A binder to this site on GTP cyclohydrolase I has two kinds of chemistry to satisfy. Acidic and polar side chains want hydrogen bonds or countercharges, while the greasy residues beside them want shelter from water.

The target sequence: MYYIENPLMNKYRKEETMAFTNTRGRYASFGVVTSLPDNIIDSFWYIIDNFLKGVFELDELLQFELINNKGKTTFRFSQDSLTTVVTFDFNDTFNPFFPREIFVTDNNGKETIMLPDEYTLI

The starting antibody Fv: VH: QVQLQQSGPRLVRPSQTLSLTCAISGDSVSSDFVSWSWIRQSPSRGLEWLGRTYYMPEWDNDYAVSVKSRITVNPDTSRNQFTLQLNSVTPEDTALYYCARFRRVRESDEIVPKLYWGQGTLVTVSS VL: QSALTQPASVSGSPGQSITISCTGTSSDIGRNNYVNWYQQHPDKAPKVLLYEVNKRASGVSSRFSGSKSGNTASLTISGLQAEDQADYHCSSRVSITSLVFGGGTKLTVL

Every structure and outcome here is predicted by a model, and none is measured. HC and LC mark the binder's heavy and light chains, each numbered sequentially; unprefixed residues are the target's. Each trial makes its swaps in the parent, the best design so far.

Trial 1 combines HC M56E, HC I111V and LC L99V, and predicted binding is much weaker. In the parent, the HC M56 backbone bonds to K110, HC I111 rests on P116 and D117, and LC L99 meets I122. The variant cannot be placed reliably, so the cause stays open.

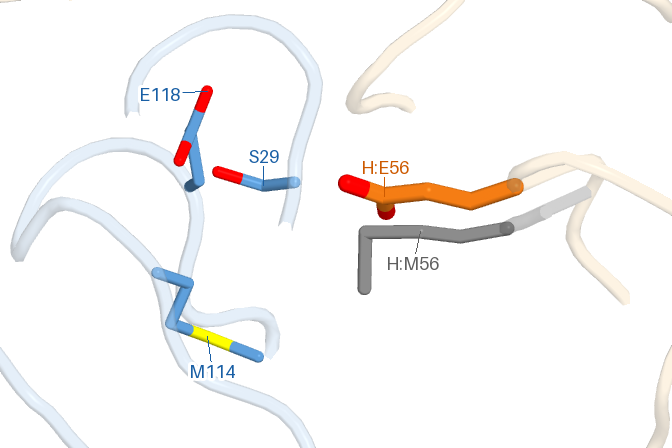
HC M56E overlaid on the parent's pose near S29, M114 and E118, with the old side chain gray, the new orange and the target blue. Throughout, dashed lines are the polar contacts of just the one model drawn; only those that persist from model to model count as bonds in the text.

With HC S35G, HC F102L and LC T97K, trial 2 is a far poorer predicted binder. HC S35 normally hydrogen-bonds to the I122 backbone, HC F102 covers L121 and I122, and LC T97 grazes N107. No dependable pose emerges, perhaps because the grip on I122 loosens.

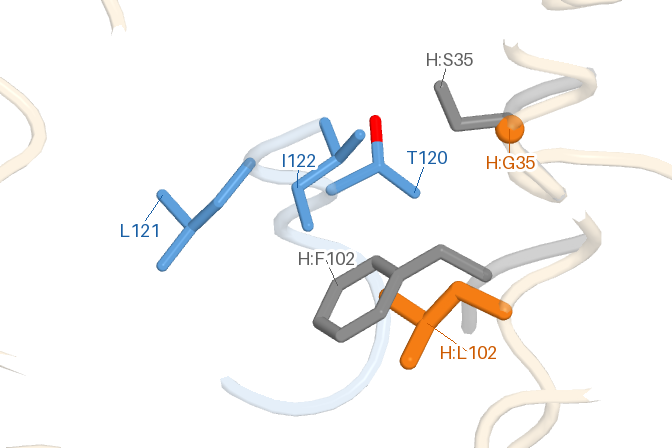
HC F102L and HC S35G on the parent's pose, beside T120, L121 and I122.

Trial 3, HC Y54R, HC R103T and HC R104F, is expected to hurt badly. HC Y54 had bonded to N107 and HC R104 to the P116 backbone, while HC R103 had no steady partner. The new pose is uncertain, but phenylalanine's ring cannot replace arginine's hydrogen bond.

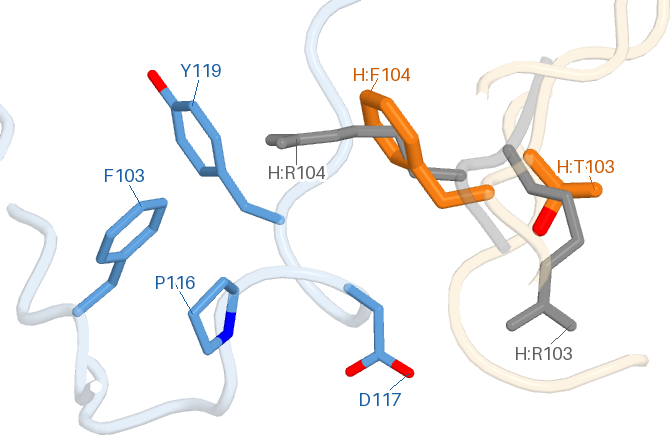
HC R104F and HC R103T on the parent's pose, near P116, D117 and Y119.

HC V34F, HC I111Q and LC I96D make predicted binding far weaker in trial 4. HC V34 only brushes T120, but both isoleucines provide packing, LC I96 against E60 and Y119. Aspartate might repel E60, though there is no trustworthy pose to check.

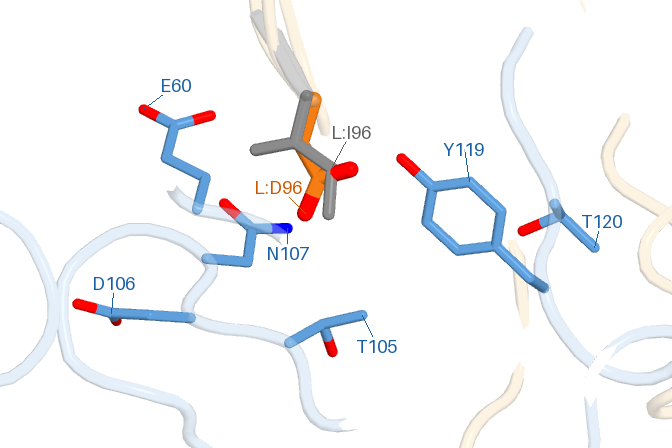
LC I96D on the parent's pose, near E60, N107 and Y119.

Trial 5 brings HC E107D, LC N54S and LC T97K, giving a much poorer predicted binder. The first two positions have no steady target contact and the third only skims N107, so contacts do not explain why the pose becomes uncertain.

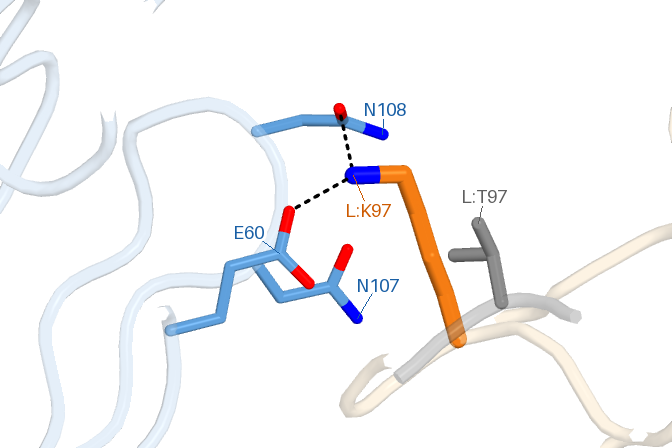
LC T97K beside E60, N107 and N108.

In trial 6, HC R103K, HC P113I and LC S98Q are expected to hurt. None of the original residues holds the target steadily, yet the variant has no clear placement. Losing proline may change the shape of CDR-H3.

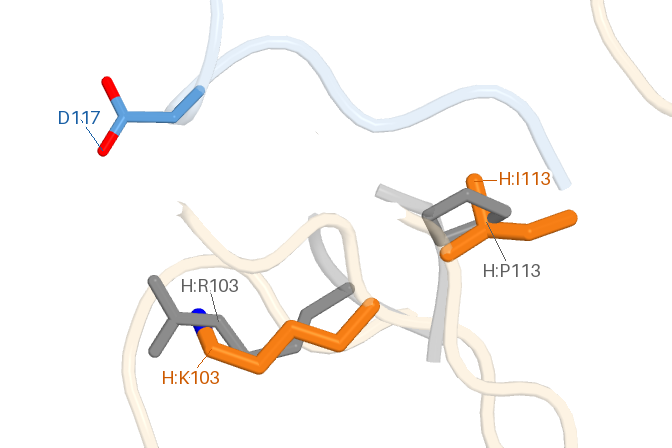
HC R103K and HC P113I near D117.

Trial 7 tries HC F33Y, HC V34N and HC R52A; predicted binding is weaker. The CDR-H1 tyrosine keeps E118 and adds M114 and T120, while the asparagine, like valine, hardly reaches T120. Alanine gives up arginine's hydrogen bond to T120, and as the pose shifts HC F102 leaves L121. Those losses may outweigh the gains.

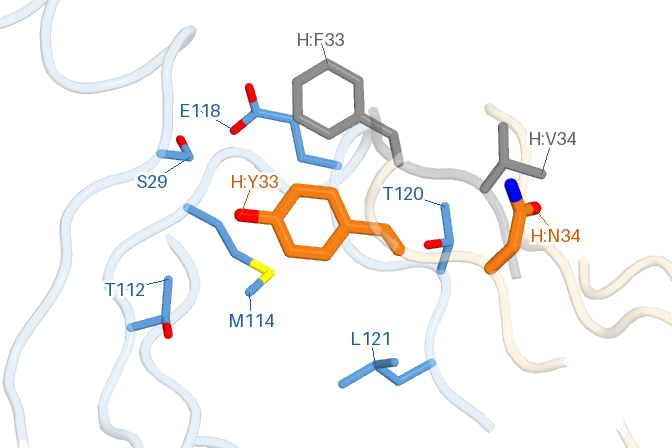
HC F33Y and HC V34N near M114, E118 and T120.

HC R52S, HC M56V and HC R104L make trial 8 a far poorer predicted binder. The arginines that bonded to T120 and P116 both go, along with the methionine by K110. With the pose unresolved, the missing hydrogen-bond donors are only a plausible cause.

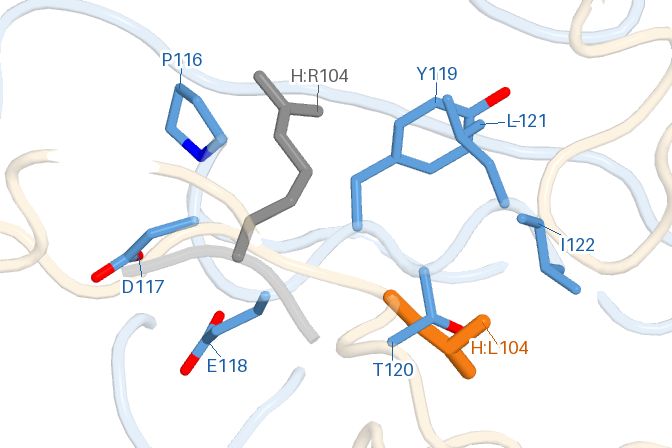
HC R104L on the parent's pose, near P116, D117 and Y119.

Trial 9 combines HC I111V, LC Y34F and LC T97R, and predicted binding is stronger. Valine keeps the packing on P116 and D117. The CDR-L1 ring, minus its hydroxyl, stays on L61 and trades L121 for F103 and Y119, a suitably greasy setting. In CDR-L3, the long arginine hydrogen-bonds to N107, which threonine scarcely reached. The pose shifts, and HC R106 gains a salt bridge to E101. No single swap can claim the credit, and all three carry forward.

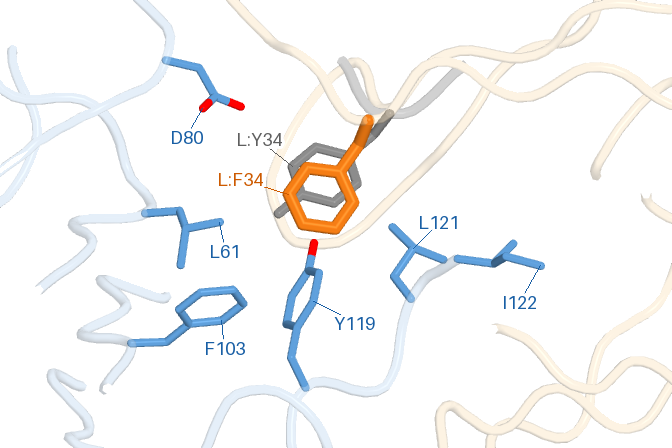
LC Y34F among L61, F103, Y119 and L121.

Trial 10, HC Y54M, LC R93H and LC I96L, is expected to hurt greatly. Methionine picks up T120, but histidine loses arginine's contacts with Y119 while staying on L121. Leucine keeps the backbone bond to E60 without isoleucine's packing on E60, T105, N107 and Y119, and LC R97 loses its bond to N107. CDR-L3 seems to have come loose.

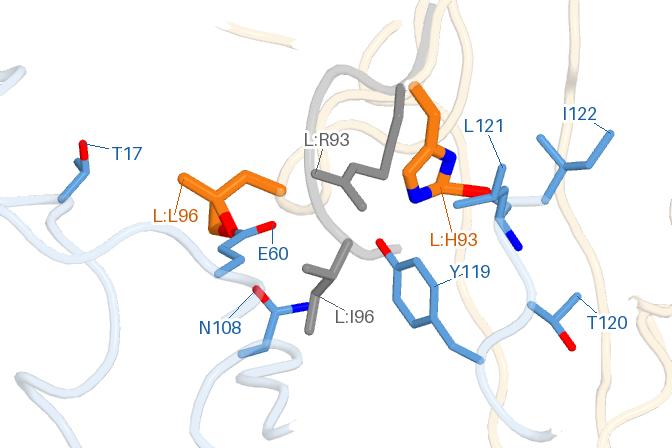
LC I96L and LC R93H near E60, Y119 and L121, with the parent overlaid on the new pose.

With HC D60Y, HC F102S and LC I96N, trial 11 is a far better predicted binder. The CDR-H2 tyrosine hydrogen-bonds to K110, where aspartate merely grazed N107. Serine, though much smaller than phenylalanine, still touches I122. Asparagine retains most of isoleucine's packing and adds hydrogen bonds to Y119 and the E60 backbone. Better-matched polar groups may explain the gain, and this becomes the parent.

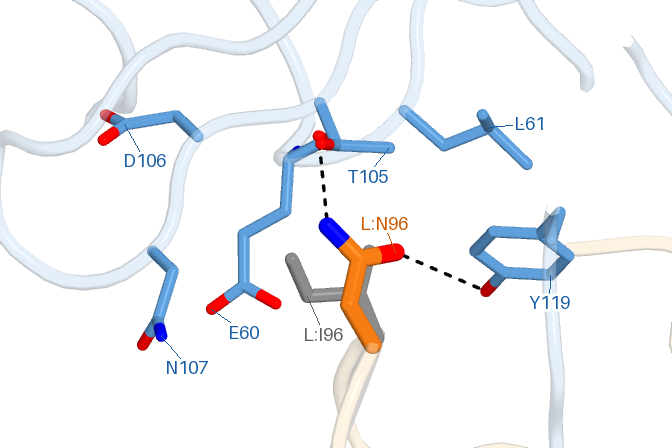
LC I96N among E60, T105 and Y119.

Trial 12 introduces HC S102I, LC N32W and LC N96H, and predicted binding is much weaker. Isoleucine still meets I122, and tryptophan only skims the surface around D80. Histidine finds the D106 backbone but drops asparagine's bonds to E60. HC R104 also loses its bonds to P116 and Y119, suggesting that added bulk disturbs the fit.

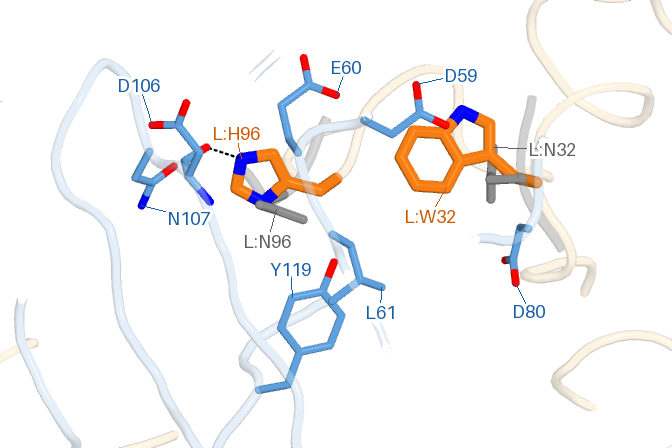
LC N96H and LC N32W near E60, D80, D106 and Y119.

HC R52I, HC S102G and LC S95I are expected to hurt severely in trial 13. They remove the side chains that bond to the T120 backbone and touch I122, and add bulk near E60 and L121. Without a credible pose, any could be responsible.

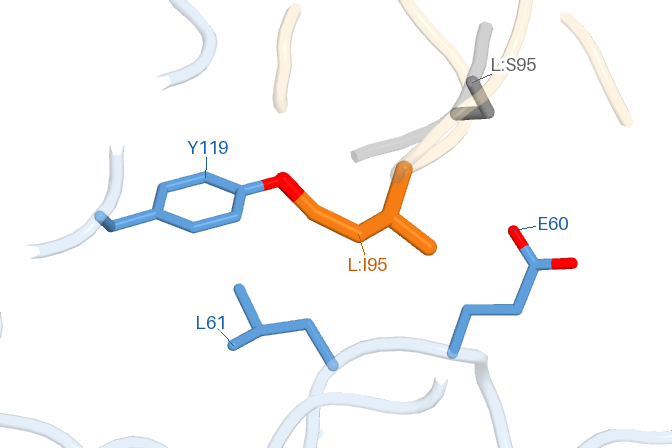
LC S95I beside E60, L61 and Y119.

Trial 14 uses HC R52Y, HC S102I and LC R97Y, yielding a much poorer predicted binder. HC Y52 leans on L121 instead of bonding to T120, isoleucine stays on I122, and LC Y97 keeps N107 while adding E60 and D106. The cost may lie partly elsewhere: HC R106 loses E101, HC I39 loses I122, and LC F34 loses L121.

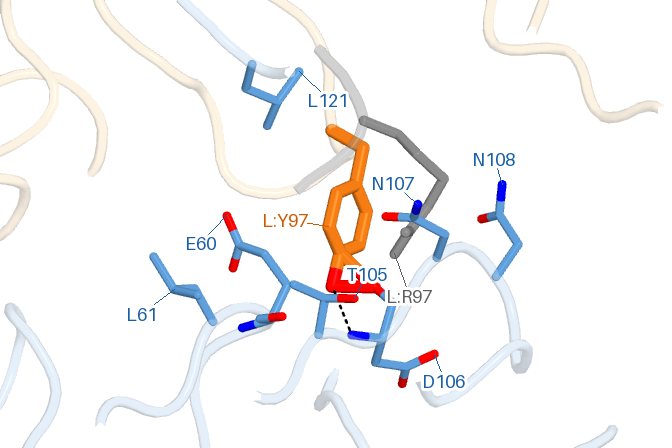
LC R97Y near E60, D106 and N107, with the parent overlaid on the new pose.

After HC S102F, LC N96I and LC R97K in trial 15, predicted binding is far weaker. The parent's residues here touch I122, E60 and N107 respectively; the variant's placement is uncertain. The first two swaps restore residues that earlier parents tolerated. Suspicion falls on the lysine, also present in trials 2 and 5, though it is never tested alone.

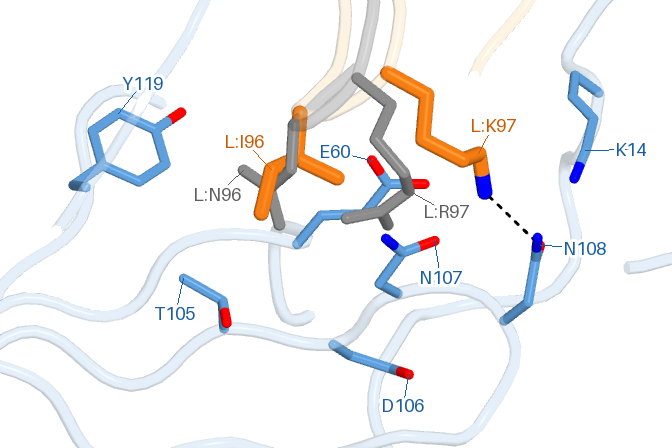
LC N96I and LC R97K near E60, N107 and Y119.

The best design comes from trial 11 and is a far better predicted binder than the start. It carries HC D60Y, HC F102S, HC I111V, LC Y34F, LC I96N and LC T97R.

Its sequence: VH: QVQLQQSGPRLVRPSQTLSLTCAISGDSVSSDFVSWSWIRQSPSRGLEWLGRTYYMPEWYNDYAVSVKSRITVNPDTSRNQFTLQLNSVTPEDTALYYCARSRRVRESDEVVPKLYWGQGTLVTVSS VL: QSALTQPASVSGSPGQSITISCTGTSSDIGRNNFVNWYQQHPDKAPKVLLYEVNKRASGVSSRFSGSKSGNTASLTISGLQAEDQADYHCSSRVSNRSLVFGGGTKLTVL

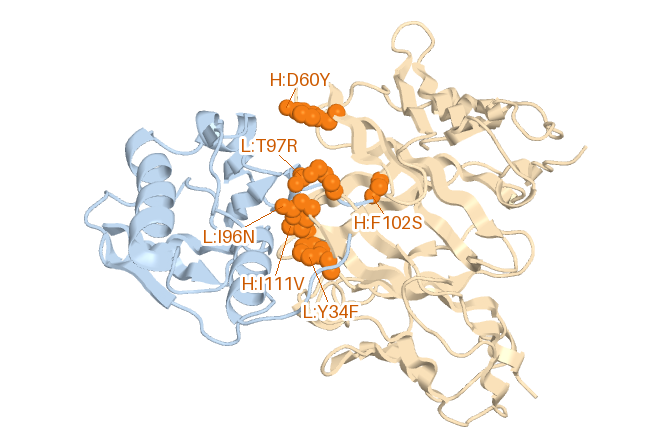
The final complex, with the target pale blue, the binder pale orange and changed side chains as orange spheres.

The predictions favor nonpolar cover for the target's greasy residues: HC I39, HC W49 and LC L99 around I122, LC F34 against L61, F103, Y119 and L121, and HC V111 on P116. Small HC S102 suffices beside I122. Elsewhere they favor hydrogen-bonding side chains: HC S35, HC R52 and HC R104 along the backbone from P116 to I122, an amide at LC N96 for E60 and Y119, and HC Y60 for K110. Arginine also suits HC R106 opposite E101, LC R93 opposite D59 and LC R97 against N107.

Because swaps always came in groups, the warnings are inferences. The predictions disfavor replacing HC R52 or HC R104, lysine at LC 97, aspartate, leucine or histidine at LC 96, and leucine, isoleucine or glycine at HC 102.